Nanobody mutations against a STAS domain-containing protein

A tyrosine on a helix is the most distinctive feature of this site: it offers a broad aromatic face, with small and greasy residues beside it and arginines further along. It belongs to a STAS domain-containing protein from Streptosporangiales, and the binder is a nanobody. Every structure and every gain or loss described here was computed with a structure prediction model; nothing was measured in the lab.

Target: MTTGRLRITETEVDSRVSVVTVGGDLDMDTCHLLQAALARARPRVAIDLAALTSADSYGLTVLLATHRHAQAAGGRALVCGTGDLMRALFRQRGLDRVLELRATLEEAVAELRAL

Starting nanobody: DVQLVESGGGLVQAGGSLRVSCAASGRTFSTHAMGWFRQAPGKEREFVAAIHWFLDYTYYADSVKGRFTISRDSAKNTVYLQMNSLKPEDTAVYYCAADRDFLTIALSQLDGVDYWGQGTQVTVSS

Predicted complex (target, then binder):
Amino acid sequence: MTTGRLRITETEVDSRVSVVTVGGDLDMDTCHLLQAALARARPRVAIDLAALTSADSYGLTVLLATHRHAQAAGGRALVCGTGDLMRALFRQRGLDRVLELRATLEEAVAELRAL
Amino acid sequence: DVQLVESGGGLVQAGGSLRVSCAASGRTFSTHAMGWFRQAPGKEREFVAAIHWFLDYTYYADSVKGRFTISRDSAKNTVYLQMNSLKPEDTAVYYCAADRDFLTIALSQLDGVDYWGQGTQVTVSS
Repeated sequence: MTTGRLRITETEVDSRVSVVTVGGDLDMDTCHLLQAALARARPRVAIDLAALTSADSYGLTVLLATHRHAQAAGGRALVCGTGDLMRALFRQRGLDRVLELRATLEEAVAELRAL
Repeated sequence: DVQLVESGGGLVQAGGSLRVSCAASGRTFSTHAMGWFRQAPGKEREFVAAIHWFLDYTYYADSVKGRFTISRDSAKNTVYLQMNSLKPEDTAVYYCAADRDFLTIALSQLDGVDYWGQGTQVTVSS
């Protein structure tokens, strides 16, 4: 789904695993679109940020909320595809200590399917 | 310049419940995420719970999850922390905090917090 400055693709890999790809700007005006996509996702979700160009505190809050929601639901959320700028932002805000980061989407999906 | 006022602290037996309140100015309440921290004697101030002013999000420390509930009352510009199944380990001064960035509160970036309350004592006896 492409909605202005944010592009989201949702893929169900199997009955328990989803992939959500996020591109563009994740901010106050767009973060609700990611919230909705993640609410539709299977309990195990890989969130691919490779095409993400910017994120503000609202966007980062949605990522944090998804991690906690997945754990509470007995699932998992893995975040992947982060570039150097986004990884630095996560470290600055302390998100790297909470979010489960993986280098690639392939790794994240393989891990989620093996659970 | 007082922005946050806590109330509702007190003495309660283990296993009991208590609700603490944090009243904010209307402007702060409508533009800031709010949350609770606590500090026991001789310990570092630690995160308890946070609630977003706009998004429907709450976030809890693992030690209180399932026992404590944070909520908002927009009519009173007040955030509550309902504390159930209290343990002696919950004894602390409870501080209200507000910041325009939810993550400042939720991820315990204490030096970045815009406003702190004066604190309210909660004591849980055996």

Residues are numbered sequentially along each chain, not by an antibody scheme. In the starting model, the nanobody's CDR2 residues H52, W53, F54 and L55 gather around the target's Y58, while Y57 and Y59 continue along the helix toward A65 and R68. CDR3 covers the other side, where D101 forms a salt bridge with the target's R93 and L103 and L107 meet L60, L64 and L95.

1. The first variant was F54→G + Q109→R. F54, in CDR2, lay against the target's Y58; Q109, in CDR3, hydrogen-bonded to R93, both to its backbone and to its side chain. The pair is predicted to be very harmful, so the starting design remained the best design so far. The model no longer placed either new residue reliably, so there are no new contacts to read. One possible reason is that glycine gives up the aromatic surface beside Y58, but the two mutations were not separated.

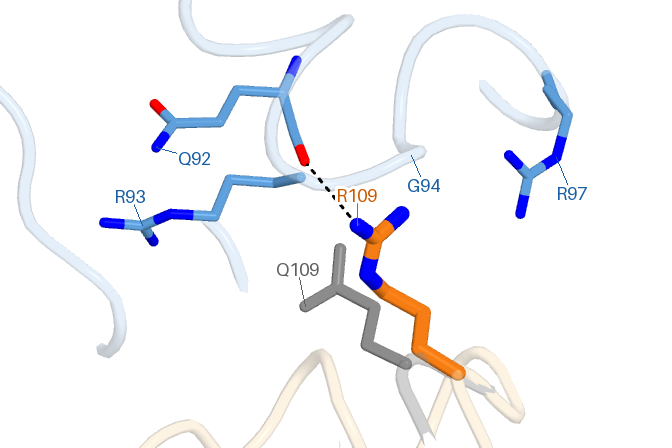
Q109→R near the target's Q92, R93 and G94, with the old side chain in gray, the new one in orange and the target's residues in blue. In every panel, a dashed line is a polar contact in that particular model; the text counts only contacts that most of the models share.

2. Next came Q109→R + G112→D, both in CDR3. Q109 had the same hydrogen bonds to the target's R93, and G112 had no steady contact with the target. By the model, this variant is far less likely to bind, and neither mutation was kept. The positions of both side chains became uncertain. Since G112 was not touching the target, the contacts do not explain the size of the loss.

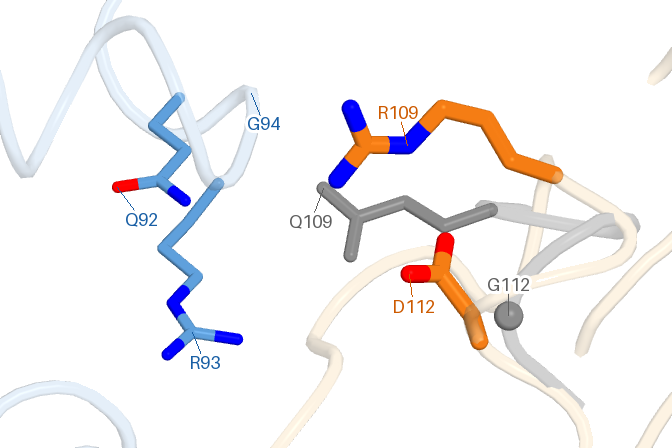
Q109→R and G112→D near the target's Q92, R93 and G94.

3. The third variant, F54→L + L55→E + D101→N, changed two CDR2 residues and one in CDR3. F54 touched the target's Y58, L55 touched Y58 and T61, and D101 held its salt bridge with R93. The modelled interface deteriorates badly, and the starting design still stood. No dependable placement survived for the new side chains. Asparagine has no charge to pair with R93, which probably contributed, though the other two mutations may have done as much.

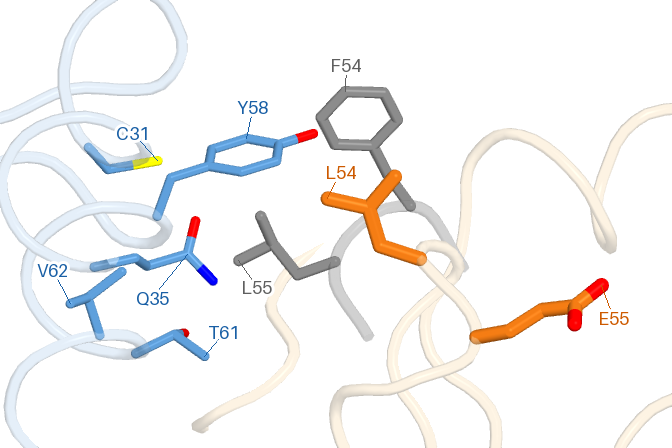
F54→L and L55→E, laid onto the earlier design's pose, near the target's C31, Y58 and T61.

4. Then T31→I + F54→G was tried. T31, in CDR1, made no steady contact with the target, and F54 again sat against Y58. This time the modelled interface improves, and both mutations were carried forward. I31 still does not touch the target, and G54 only grazes Y58. The contacts do not account for the gain, nor do they show which mutation brought it. They do suggest that the large ring at position 54 is dispensable, at least alongside T31→I.

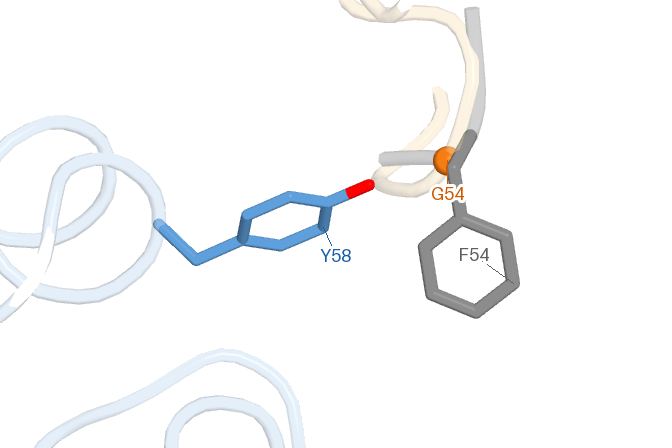
F54→G beside the target's Y58.

5. With those two in place, the variant H52→M + Y59→N + L107→I was built. In CDR2, H52 touched the target's Y58 and T61, and Y59 touched L64 and R68; in CDR3, L107 met G94 and L95. The combination is predicted to be very harmful, and the best design so far was unchanged. None of the three new side chains settled into a trustworthy position. Methionine lacks the aromatic ring that histidine offered to Y58, which may be part of the cause.

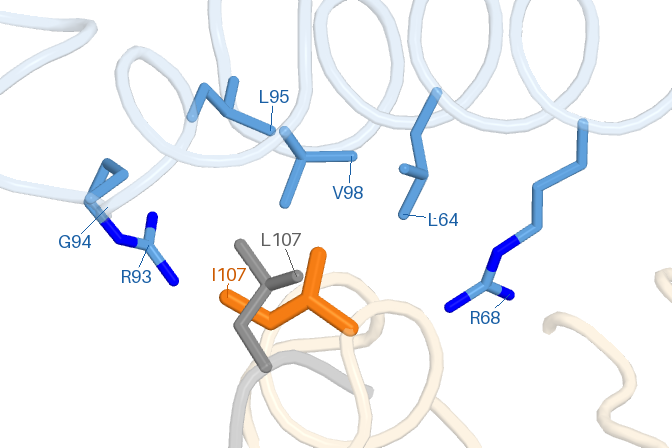
L107→I near the target's L64, G94 and L95.

6. The sixth variant, Y59→F + D101→E, made two conservative changes. Y59 rested on the target's L64 and R68, and D101 paired with R93. Together they are predicted to be harmless, with no clear change either way, so they were not adopted. F59 keeps both neighbors and adds A65; E101 keeps the salt bridge and also touches S57. Elsewhere, the binder's D62 loses its salt bridge with R68. Y59's hydroxyl had made no hydrogen bond to the target, so removing it probably cost little.

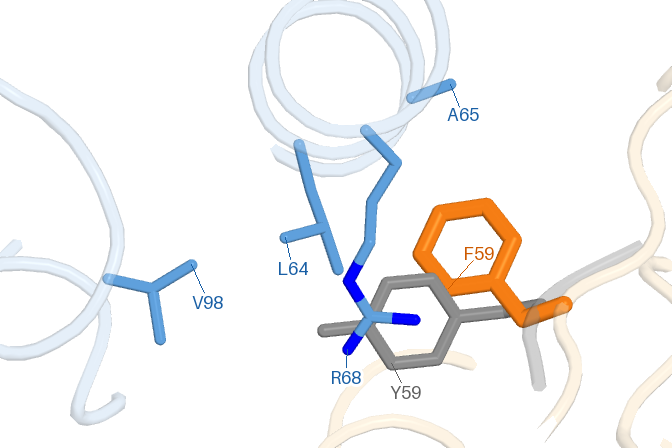
Y59→F near the target's L64, A65 and R68.

7. T104→S + L107→H followed, both in CDR3. T104 made only marginal contact with the target's R93, while L107 was nestled against G94 and L95. By the model this variant is much less likely to bind, and the best design so far kept its threonine and leucine. Neither replacement had a reliable position. Histidine is more polar than leucine and probably a poorer partner for L95, although T104→S was not tested separately.

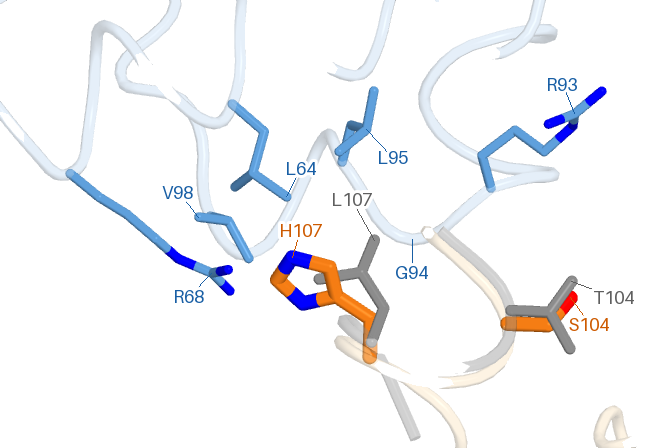
L107→H and T104→S near the target's L64, R93, G94 and L95.

8. H32→T + Y57→R + L103→M touched all three CDRs. H32, in CDR1, both hydrogen-bonded to the target's Y58 and lay against it; Y57, in CDR2, covered T61 and A65; L103, in CDR3, met L60 and R93. The modelled interface falls apart to a large degree, and nothing was carried forward. The new contacts could not be read with any confidence. Arginine at position 57 would put a positive charge where an aromatic ring had covered T61 and A65, a plausible source of some of the loss.

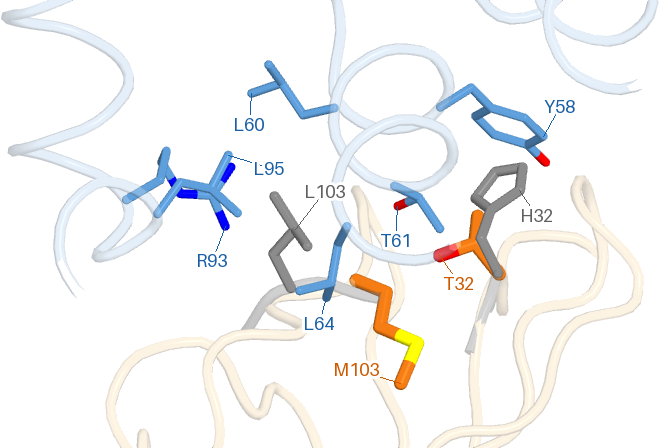
H32→T and L103→M, laid onto the earlier design's pose, near the target's Y58, L60 and R93.

9. In Y57→T + A106→V + L107→E, Y57 again began on the target's T61 and A65, A106 made a faint contact with L64, and L107 touched G94 and L95. A large loss is predicted here too, leaving the best design so far as it was. The model gave no firm placement for the replacements. Threonine is much smaller than tyrosine and has no ring to cover the helix, which may have hurt, but L107→E is an equally open suspect.

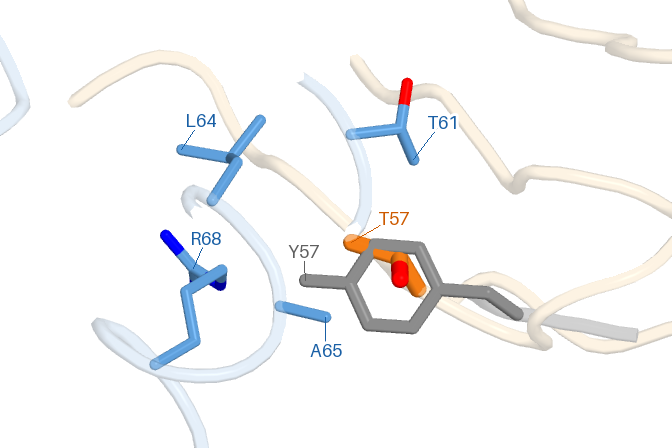
Y57→T near the target's T61, L64 and A65.

10. The tenth variant, A33→G + Q109→R + G112→D, brought back the CDR3 pair from the second trial, now with a CDR1 change and on a background carrying I31 and G54. A33 and G112 had no steady contact with the target; Q109 hydrogen-bonded to the backbone of R93. By the model, this variant is more likely to bind, and all three mutations were kept. R109 now hydrogen-bonds to the backbone of Q92 and lies along R93, and the binder's D101 gains a hydrogen bond to S57. Arginine's longer side chain may help it reach Q92. Whether A33→G or the altered background rescued the pair is unresolved.

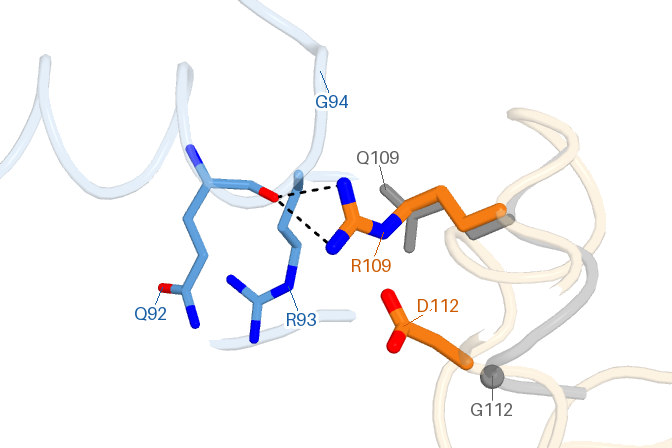
Q109→R and G112→D near the target's Q92 and R93.

11. F29→S + Y59→F came next. F29, in CDR1, did not steadily touch the target, while Y59 now contacted only R68. The modelled interface improves again, and both mutations joined the best design so far. F59 reaches L64 and A65 as well as R68; nearby, the binder's Y57 gains V62 and L103 gains L64. A less polar ring probably suits L64 and A65, but F29→S may also have contributed.

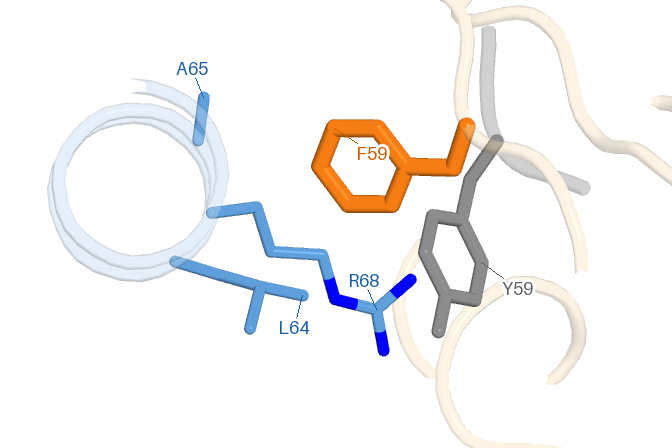
Y59→F near the target's L64, A65 and R68.

12. On that design, L107→I + R109→H altered two CDR3 contacts. L107 touched the target's L64 and L95, and R109 held the backbone of Q92 while lying along R93. The pair is predicted to be harmful, a plain loss rather than a collapse, so leucine and arginine stayed. I107 keeps L95 but leaves L64, H109 hydrogen-bonds to the backbone of R93 instead, and the binder's L103 loses T61 and L64. The thinner hydrophobic contact around L64 is a likely reason.

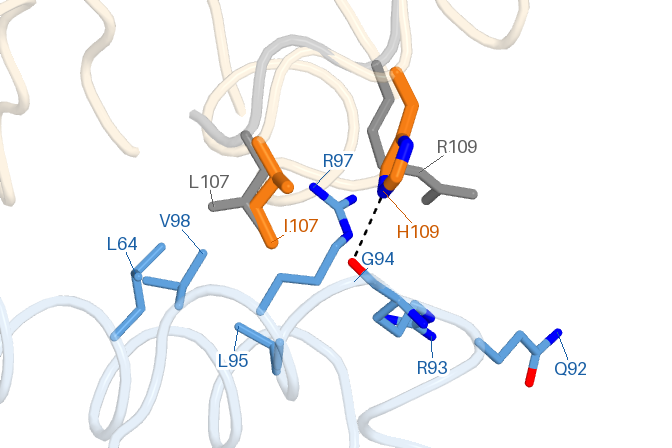
L107→I and R109→H near the target's L64, Q92, R93 and L95.

13. Y57→F + F59→N changed neighboring CDR2 positions. Y57 hydrogen-bonded to the target's Q35 and covered Q35, T61, V62 and A65; F59 covered L64, A65 and R68. The model sees no clear difference, and the best design so far was retained. F57 loses Q35 and V62 but spreads over L64 and R68 while holding T61 and A65, and N59 hydrogen-bonds to R68. Perhaps the ring at 57 took over the hydrophobic surface that 59 gave up.

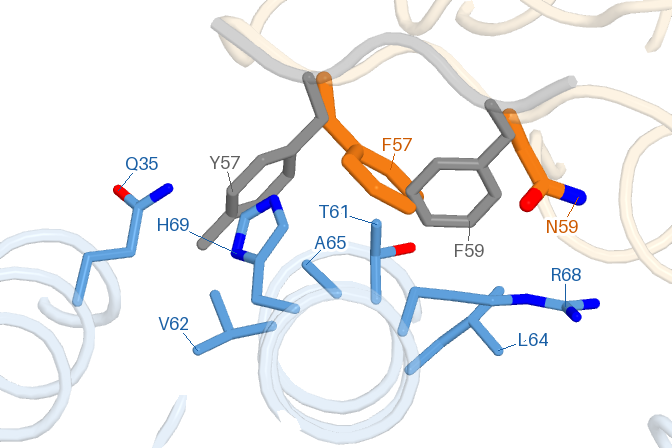
Y57→F and F59→N near the target's Q35, T61, L64, A65 and R68.

14. H32→Y + H52→I tested the histidines beside the target's Y58. H32 hydrogen-bonded to Y58 and lay against it, and H52 touched both Y58 and T61. By the model the variant is far less likely to bind, and both histidines were retained. Y32 still meets Y58 but without the hydrogen bond, I52 keeps only T61, and the binder's L103 picks up L95. Weaker engagement of Y58 is the likeliest explanation, with the share of each mutation unknown.

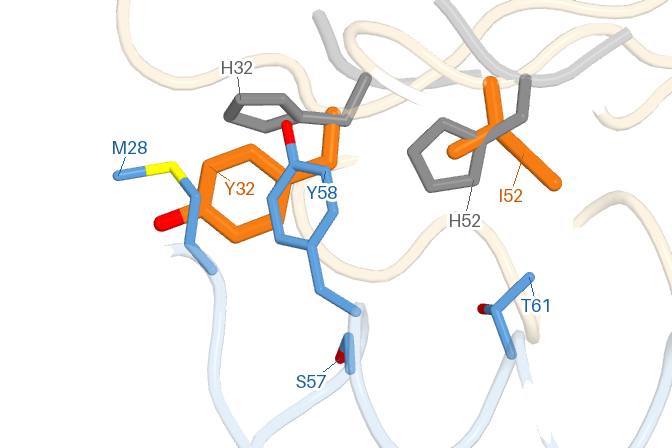
H32→Y and H52→I near the target's Y58 and T61.

15. Y57→R + L103→Y + L107→Y replaced three well-buried contacts. Y57 had its hydrogen bond to Q35 and its cover over T61, V62 and A65; L103 touched L60, T61, L64 and R93; L107 touched L64 and L95. The prediction is strongly harmful, and the best design so far did not change. No new side chain could be placed with confidence. Tyrosines are bulkier and more polar than the leucines they replaced and may not fit there, although Y57→R could also be to blame.

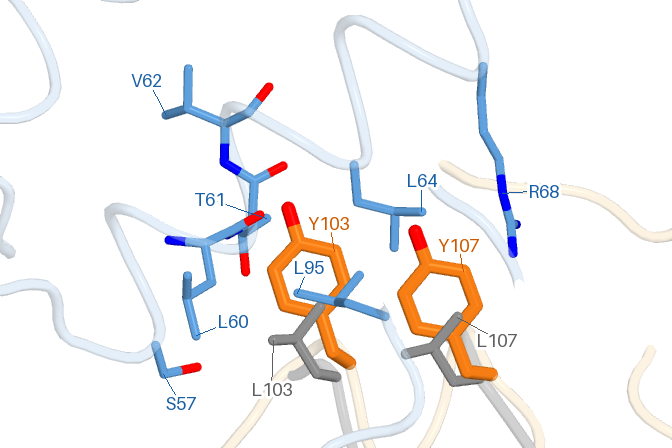
L103→Y and L107→Y, laid onto the earlier design's pose, near the target's L60, T61, L64 and L95.

16. The variant L55→I + L103→M exchanged hydrophobic residues for others of similar character. L55, in CDR2, touched the target's C31, Y58 and T61; L103, in CDR3, touched L60, T61, L64 and R93. The modelled interface nonetheless deteriorates sharply, and both leucines stayed. Neither new side chain held a clear position, so the contacts leave the loss unexplained; a dependence on side-chain shape is one possibility.

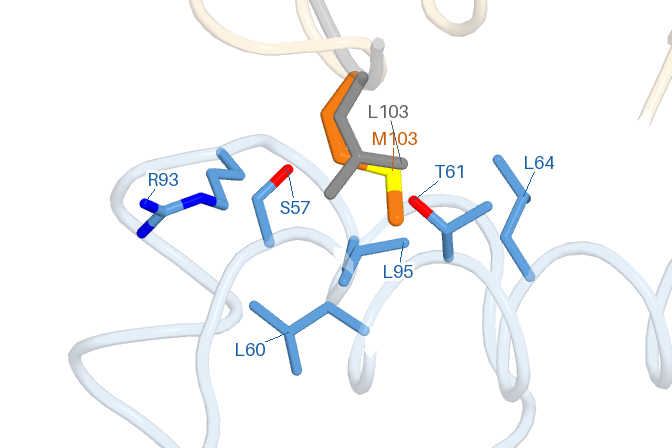
L103→M near the target's L60, T61, L64 and R93.

The best design overall is therefore the variant from the eleventh trial. Relative to the start it carries F29→S, T31→I, A33→G, F54→G, Y59→F, Q109→R and G112→D, and its modelled interface is far better than the starting one.

Final nanobody: DVQLVESGGGLVQAGGSLRVSCAASGRTSSIHGMGWFRQAPGKEREFVAAIHWGLDYTFYADSVKGRFTISRDSAKNTVYLQMNSLKPEDTAVYYCAADRDFLTIALSRLDDVDYWGQGTQVTVSS

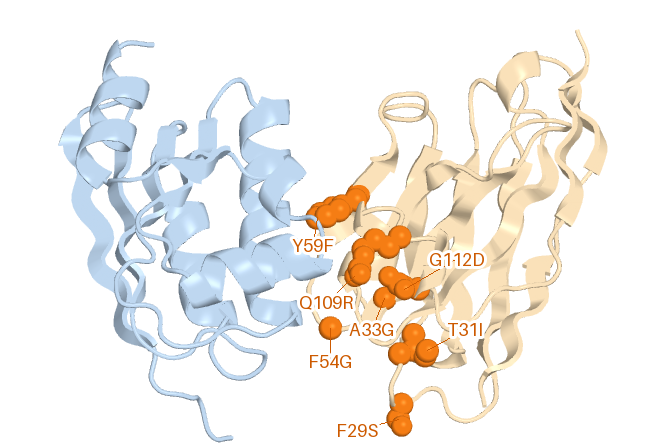
The whole final complex, with the target in pale blue, the binder in pale orange and the side chains that differ from the start as orange spheres.

What this target wants, as far as the predictions go, is a snug, mostly hydrophobic surface with a few polar anchors at its edges. Around the target's Y58 and T61, they favor keeping H32, H52 and L55: every variant that changed one of these lost heavily, though always in company with other mutations. Position 54 need not be large, since glycine served in the best design.

Further along the helix, position 57 favors an aromatic ring. Phenylalanine was tolerated there beside F59→N, while variants with arginine or threonine fell sharply. Position 59 suits phenylalanine, and asparagine held up only in that same pairing with Y57→F.

In CDR3, leucines at 103 and 107 are the safest choice against L60, L64 and L95. No replacement at either position came out ahead, and polar, charged or bulkier ones are best avoided. An acid at 101 is favored opposite R93; glutamate kept the salt bridge, while asparagine appeared only in a variant that failed. Arginine at 109 can reach the backbone of Q92, but it did well only after other changes were in place. Positions 29, 31, 33 and 112 do not steadily touch the target, so their part in the predicted gains remains open.